Substitutions in a minibinder against a Bacillota phage tail protein

Target, a phage tail protein from Bacillota, possibly a single domain of it: MAIAGFNGSVKIGAATTVSDIENWSLDIEAETLESNPFDGNGWRSAVAGIKGWSGSFEGTWKVSADTTGQKALQDALLAGTTLELRFYTNVTNYYSGTAYLTSMNVETPADDLVRITFDFQGTGALAYT

Starting binder, 63 residues: DLIVDEESFDRLIALGRARMRERFRRTKRPSTATFELRTVDGRRITLTFTVYADGSTSHTITV

The predicted pose of the binder on its target:
């Protein structure tokens, strides 16, 4: 299941808005595991397996200016540390969880602003508030 | 493998981008260069530079 926040905000924790993020994308996946008991009736049985979440967010590059936001994300990527991320769907509601940054891309188009994209992989639960 | 810290990282990015732009100026063809780096704590990261057909550039860091 994919969820997208166009023109939504991304925060690190409760208080730190990541500057100039224009959109985010959140993929939520759940697997099912087969649990076919030895009852002989032939019907498939399943239980929930591992759940995961991952995605990306992008906007205008501001790493040098946004030291608590974009710079902190780059630093966490390079350090291999986790962050609490919040993906806002409006001013009050958001998805949140702990994530690793897995990739970043910085693109310098010939005739537009410098772009930055961060990819993330969730670890642990994703909450909705 | 190169060991990267914050200050050397910025210089490496600037150098790689500039070399890709120079390669494009000479050849007029898009290209990609990939390097494996290590952080000061020994983790491996992959750094990729790309120059596109319009002469624009990018870099990607993957862990």
């Amino acid at each position: 299941m994919a969820i997208a926040g166009f023109n939504g905000s991304v925060k690190i924790g409760a208080a730190t808005t990541v500057s100039d993020i224009e959109n985010w994308s959140l993929d939520i996946e759940a697997e099912t595991l087969e649990s076919n008991p030895f009852d002989g009736n032939g019907w498939r049985s399943a239980v929930a397996g591992i759940k995961g979440w991952s995605g990306s967010f992008e906007g205008t590059w501001k790493v040098s200016a946004d030291t608590t936001g974009q710079k902190a994300l780059q630093d966490a990527l390079l350090a291999g540390t986790t962050l609490e991320l919040r993906f806002y769907t409006n001013v009050t509601n958001y998805y949140s969880g702990t994530a690793y940054l897995t990739s970043m891309n910085v693109e310098t188009p010939a005739d537009d602003l410098v772009r930055i994209t961060f990819d993330f992989q969730g670890t642990g639960a994703l909450a909705y508030t | 493998d190169l060991i990267v810290d914050e200050e050397s990282f910025d210089r490496l990015i600037a150098l790689g981008r500039a070399r890709m732009r120079e390669r494009f100026r000479r050849t007029k063809r898009p290209s990609t260069a990939t390097f494996e780096l290590r952080t000061v704590d020994g983790r491996r990261i992959t750094l990729t530079f790309t120059v596109y057909a319009d002469g624009s550039t990018s870099h990607t860091i993957t862990v």

The site combined a target helix, including Lys71, Asp75, Leu77, Leu78 and Ala79, with a strand running from Leu101 to Thr108. The binder's fourth strand and tail paired with that strand through backbone hydrogen bonds from Thr57, His59, Ile61 and Val63, while its first helix met the target helix. All structures and effects on binding were computed, with each outcome judged from a predicted interface and none measured.

1. The triple mutant p.Arg43Ser/p.Thr57Ile/p.Val63Met came out far behind the starting design in the prediction. Binder Arg43 had hydrogen-bonded to the backbone of target Leu78 and Ala79, while Thr57 and Val63 had held opposite ends of the strand pairing. The mutant could not be placed reliably on the target, and no single substitution could be blamed. The start remained the working design.

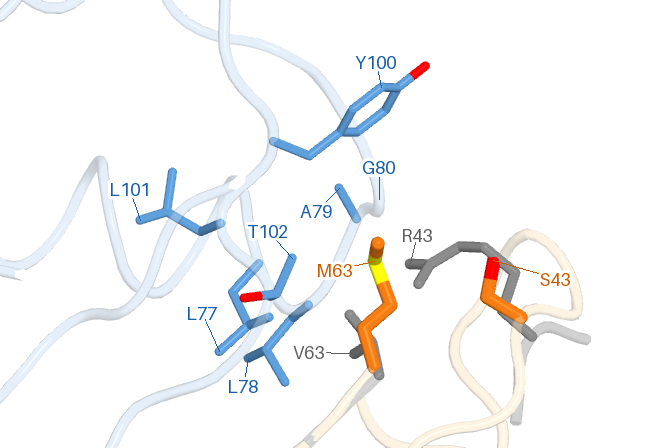
Binder p.Val63Met and p.Arg43Ser are shown near target Leu77, Leu78, Ala79 and Thr102, with old side chains gray, new ones orange and target residues blue. These views use one predicted model apiece and draw its polar contacts as dashes; the description keeps to bonds found in a majority of the models.

2. With p.Ile45Val/p.Thr57Val, the prediction put the binder behind the working design. Shortening binder residue 45 removed a glancing contact with target Leu78, while Val57 kept the backbone bond to target Thr108. Either reduced hydrophobic reach or loss of the threonine hydroxyl might have mattered.

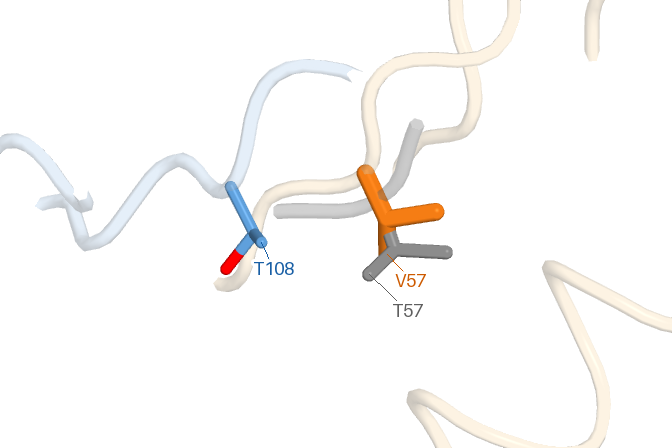
Binder p.Thr57Val is shown beside target Thr108.

3. The pair p.Phe9Leu/p.His59Asn also fell behind. Binder Leu9 still lay against target Leu78, but Asn59 kept only the backbone pairing with target Val106, losing histidine's packing there and a bond to target Asn105. Binder Ile61 also stopped packing against target Met104, which suggested poorer coverage of the strand's hydrophobic side chains.

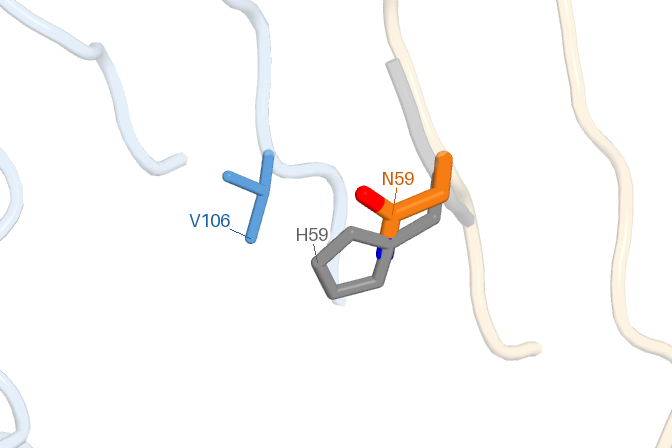
Binder p.His59Asn appears with target Val106.

4. Mutant p.Tyr52Trp/p.Thr60Pro/p.Ile61Phe trailed by a wide margin and gave no dependable model of the complex. Binder Tyr52 had grazed target Glu107, Thr60 had hydrogen-bonded to target Asn105, and Ile61 had nestled among target Leu77, Leu78 and Met104. Proline fits poorly within a paired strand and was a plausible cause, though the two larger aromatics could have contributed.

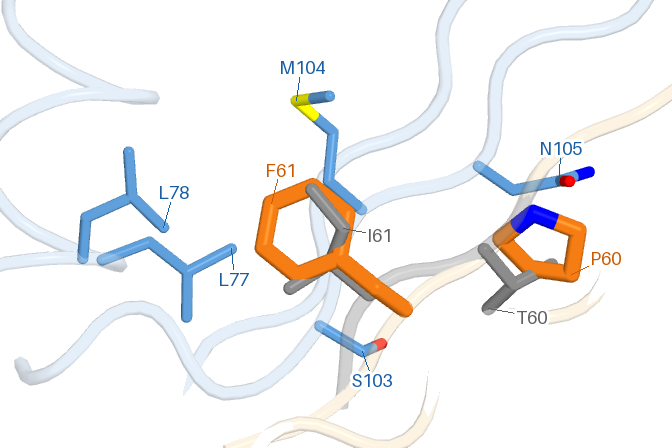
Binder p.Ile61Phe and p.Thr60Pro are drawn with target Leu77, Leu78, Met104 and Asn105.

5. On its own, p.Val63Pro came out behind in the prediction. Binder Val63 had contacted target Leu77 and Thr102 and paired with the latter's backbone, whereas the mutant's placement was uncertain. Proline has no amide hydrogen and restricts the backbone, so it probably disrupted this end of the pairing.

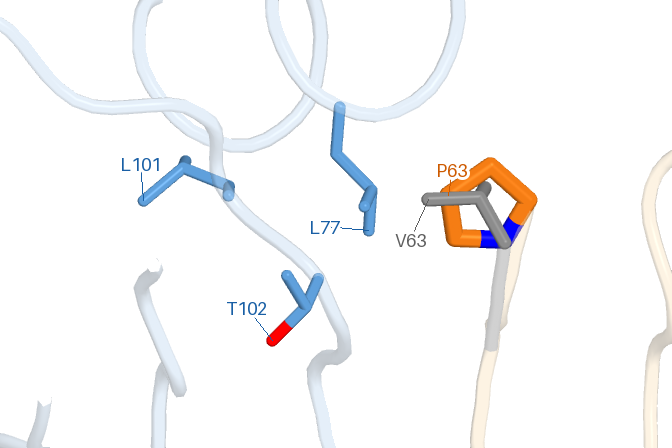
Binder p.Val63Pro is shown with target Leu77, Leu101 and Thr102.

6. The prediction placed p.Leu2Ile/p.Thr57Val behind the working design. Binder residue 2 had no lasting target contact in either form, and residue 57 kept its backbone bond to target Thr108. The contacts did not explain the decline.

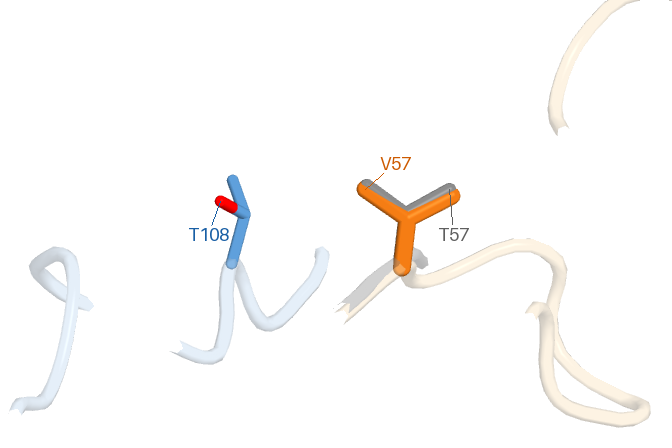
Target Thr108 is drawn next to binder p.Thr57Val.

7. Mutant p.Asp41Ala/p.Tyr52Arg came out ahead and became the working design. On the binder's third strand, Arg52 formed a salt bridge with target Glu107, which tyrosine had only brushed. Loop residue 41 remained marginally in touch with target Ala79. Binder Asp10 took over the salt bridge to target Lys71 from Glu6 and bonded to target Gln74, while binder Arg17 and Arg43 each lost a bond to the target backbone. The new charge pair at Glu107 was a likely contributor, although the substitutions were not separated.

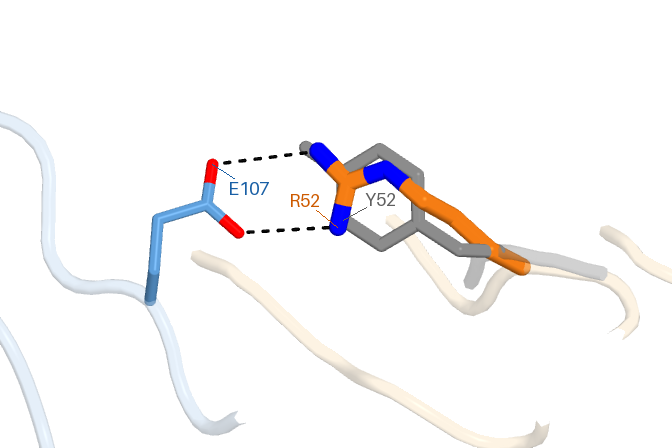
Binder p.Tyr52Arg is shown with target Glu107.

8. Combining p.Arg17Asp/p.Ile61Phe left the binder behind the new working design. Binder Asp17 lost arginine's hydrogen bond to target Thr108, and Phe61 stayed on target Met104 but lost Leu77. Binder Asp10 also let go of target Lys71 and Gln74. The rigid ring may have fitted poorly between helix and strand, but its effect was confounded with the charge reversal.

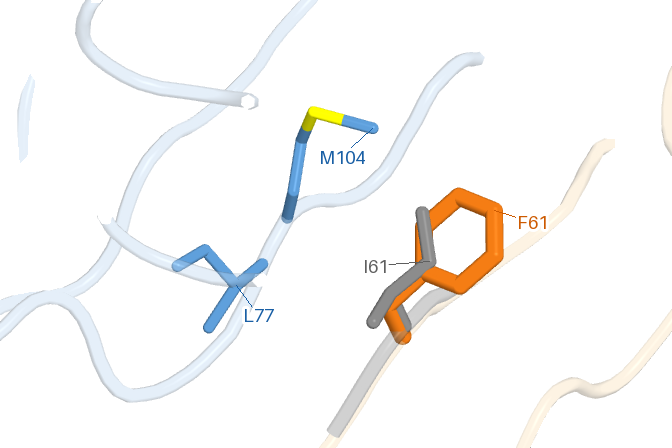
Binder p.Ile61Phe appears with target Leu77 and Met104.

9. The single substitution p.Arg17Ala finished about level in the prediction and was not kept. The hydrogen bond to target Thr108 disappeared, as did one from binder Thr39 to target Leu78, while binder Arg43 and Val63 gained packing on the target helix. The Arg17 bond therefore seemed dispensable or readily offset.

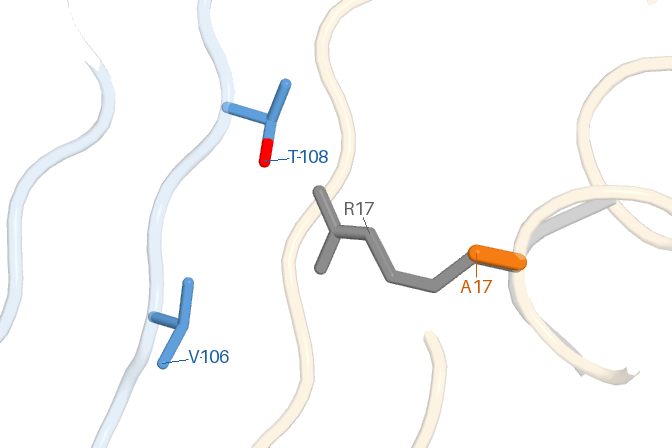
Binder p.Arg17Ala is drawn with target Val106 and Thr108.

10. Mutant p.Asp54Met/p.Thr62Ser ended up behind. Binder residue 54 lost a faint contact with target Ala110, and Ser62 only skimmed target Ser103, where threonine had packed. Binder Asp10 again lost its links to target Lys71 and Gln74, so the cost could have been local or spread across the interface.

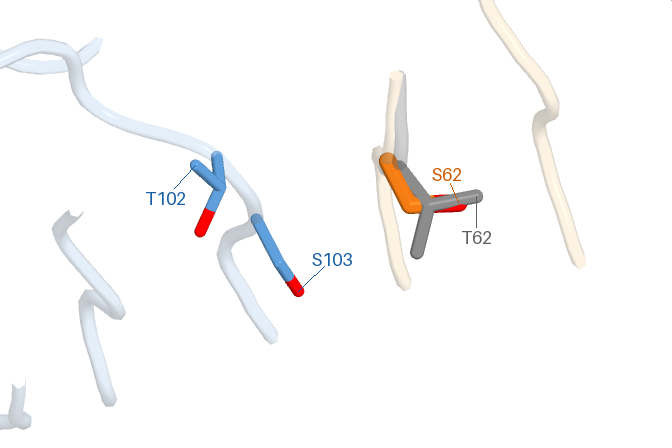
Binder p.Thr62Ser is shown beside target Thr102 and Ser103.

11. With p.Arg43Val/p.Ile61Leu, the binder moved ahead in the prediction, and both substitutions were carried forward. Binder Val43 rested on target Ala79, whereas arginine had lain against Gly80. Leu61 preserved the contacts with target Leu77 and Met104 and added a backbone hydrogen bond to Ser103. Binder Ala41 and Ile45 gained packing on target Ala79 and Leu77, respectively, although the Asp10 salt bridge was lost. Together, the substitutions appeared to seat aliphatic side chains more closely around the end of the target helix.

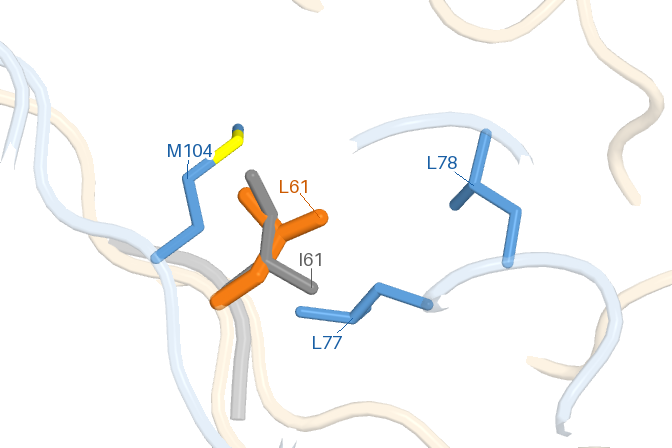
Binder p.Ile61Leu is shown among target Leu77, Leu78 and Met104.

12. The prediction for p.Glu6Thr was essentially unchanged, and the working design stood. Binder Glu6 had sat near the like-charged target Asp75, and Thr6 made only slight contact with target Lys71, Asp75 and Leu78. Removing the apparent repulsion was not enough to help.

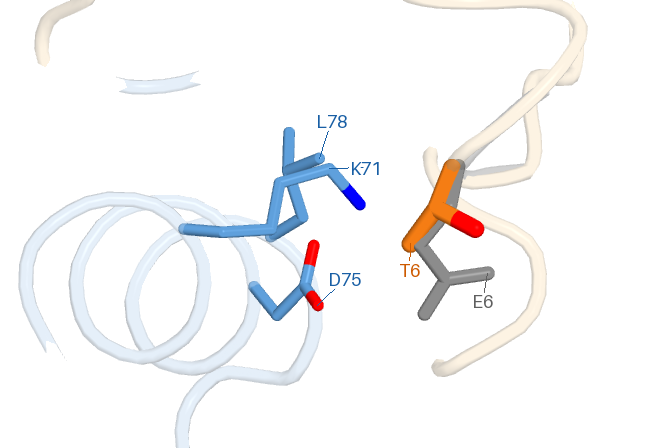
Binder p.Glu6Thr appears with target Lys71, Asp75 and Leu78.

13. Mutant p.Ile13Val/p.Ile45Leu/p.Thr57Val roughly tied with the working design and was set aside. Binder residue 13 had no stable target contact before or after, and Val57 kept its backbone pairing. Binder Leu45 and Val63 lost contact with target Leu77, while binder Leu61 gained target Leu78, so packing may simply have been redistributed.

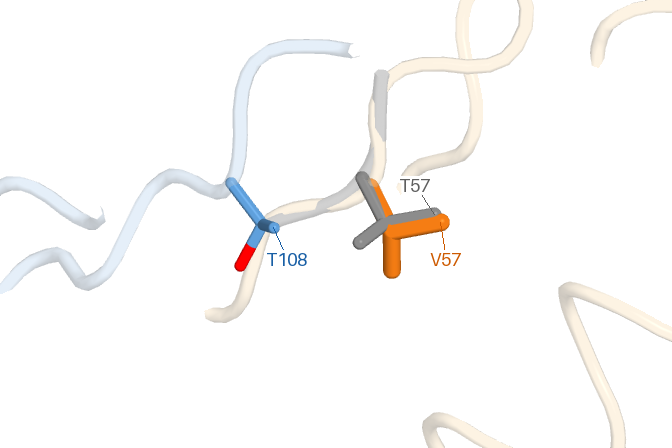
The binder substitution p.Thr57Val is pictured with target Thr108.

14. Tested alone, p.Thr60Val came out neither ahead nor behind and was not adopted. Binder Thr60 had hydrogen-bonded to target Asn105, and the similarly shaped valine packed against it instead. The hydroxyl seemed unnecessary when another branched, strand-favoring residue filled the position.

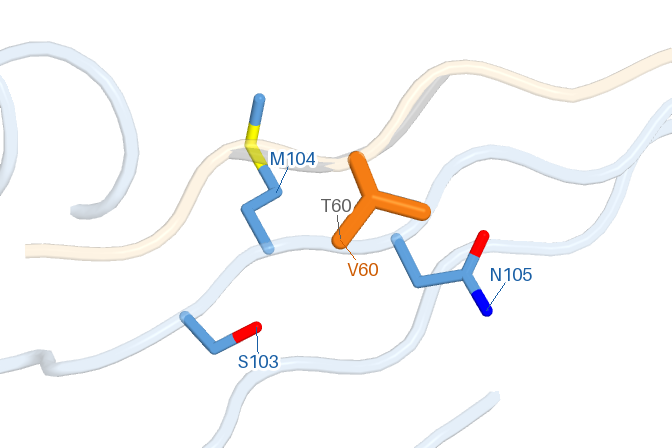
Binder p.Thr60Val is drawn with target Ser103, Met104 and Asn105.

15. The prediction put p.Glu6Pro ahead, and it entered the working design. Binder Pro6 packed against target Asp75, replacing the like-charge encounter. Binder Asp10 regained its salt bridge with target Lys71, while Arg17 lost a bond to the backbone of target Val106. Because threonine had also removed the charge without benefit, the gain probably involved proline's packing or its rigidity near the start of the binder helix.

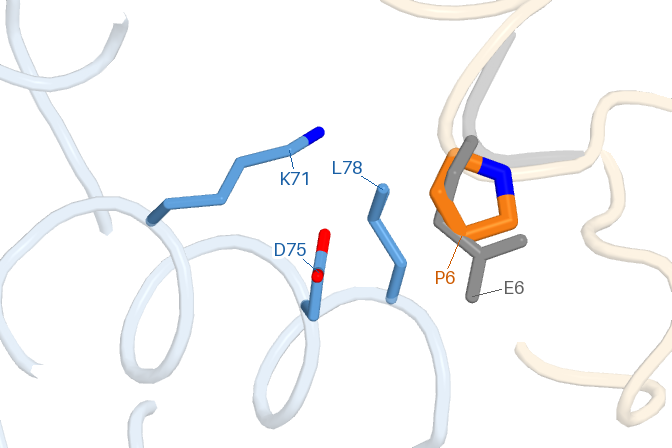
Binder p.Glu6Pro is shown near target Lys71, Asp75 and Leu78.

16. The double mutant p.Ala33Arg/p.Thr57Val dropped behind. Neither residue at binder position 33, on the second strand, engaged the target consistently, and Val57 retained the backbone bond to target Thr108. These contacts left the result unexplained.

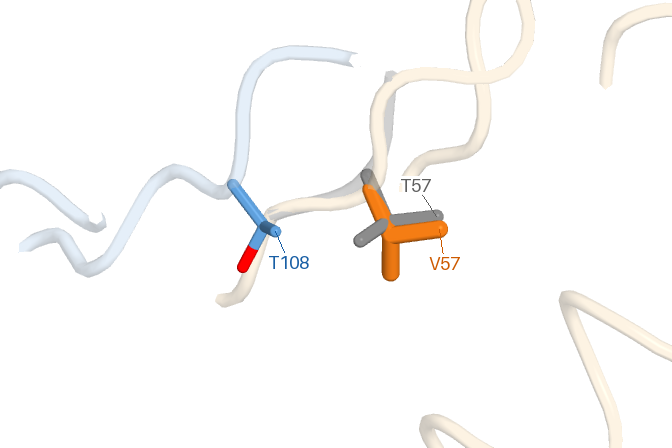
Binder p.Thr57Val appears alongside target Thr108.

17. Mutant p.Thr39Ser/p.Ile45Leu/p.Thr62Arg came out ahead in the prediction, and all three substitutions were kept. Binder Ser39 preserved threonine's packing on target Leu78 and its hydrogen bond to that residue's backbone, and Leu45 still covered target Leu77 and Leu78. Binder Arg62 packed against target Ser103, which threonine had scarcely reached. Binder Leu61 gained contact with target Leu78 but lost its bond to Ser103. Closer packing was a reasonable explanation, though no substitution could be credited alone.

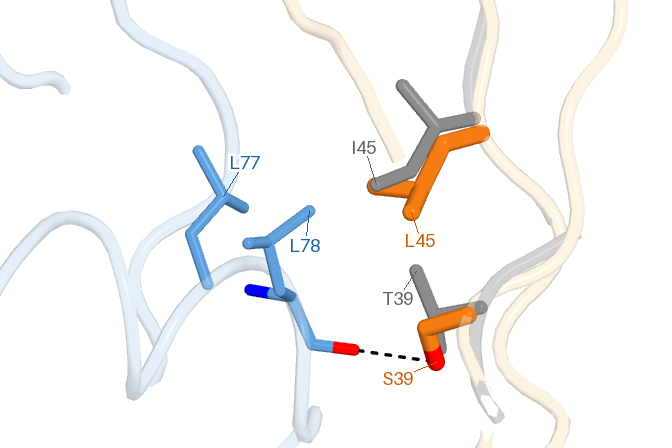
Binder p.Ile45Leu and p.Thr39Ser are shown with target Leu77 and Leu78.

Mutant 17 was the best design overall, far ahead of the start and with a confidently predicted interface. It carried p.Glu6Pro/p.Thr39Ser/p.Asp41Ala/p.Arg43Val/p.Ile45Leu/p.Tyr52Arg/p.Ile61Leu/p.Thr62Arg.

Final binder: DLIVDPESFDRLIALGRARMRERFRRTKRPSTATFELRSVAGVRLTLTFTVRADGSTSHTLRV

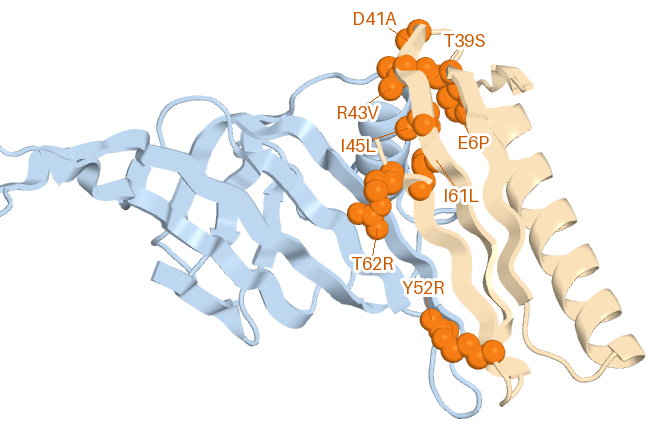
The whole final complex is shown with the target pale blue, the binder pale orange and the side chains that differ from the start as orange spheres.

The predictions favored a binder strand whose residues 57, 59, 61 and 63 paired with the backbone of target Thr108, Val106, Met104 and Thr102. They also favored hydrophobic cover for target Leu77, Leu78 and Ala79, supplied by binder Phe9, small nonpolar residues at 41 and 43, and leucine or isoleucine at 45 and 61. A hydroxyl at binder position 39 bonded to the backbone of target Leu78. Around this core, the preferred binder set Arg52 against target Glu107, Asp10 against target Lys71 and Gln74, Pro6 against target Asp75, and Arg62 against target Ser103. The side-chain hydrogen bonds from binder positions 17 and 60 appeared replaceable.

Proline was favored early in the binder helix but disfavored at position 63, and possibly at 60, where the backbone had to suit strand pairing. Phenylalanine at binder position 61, methionine at 63 and smaller residues at 9, 45, 59 or 62 appeared only in mutants that fell behind, always alongside other substitutions, so the case for avoiding each was tentative. The same caution applied to replacing binder Thr57, which never featured in a mutant that came out ahead in the prediction.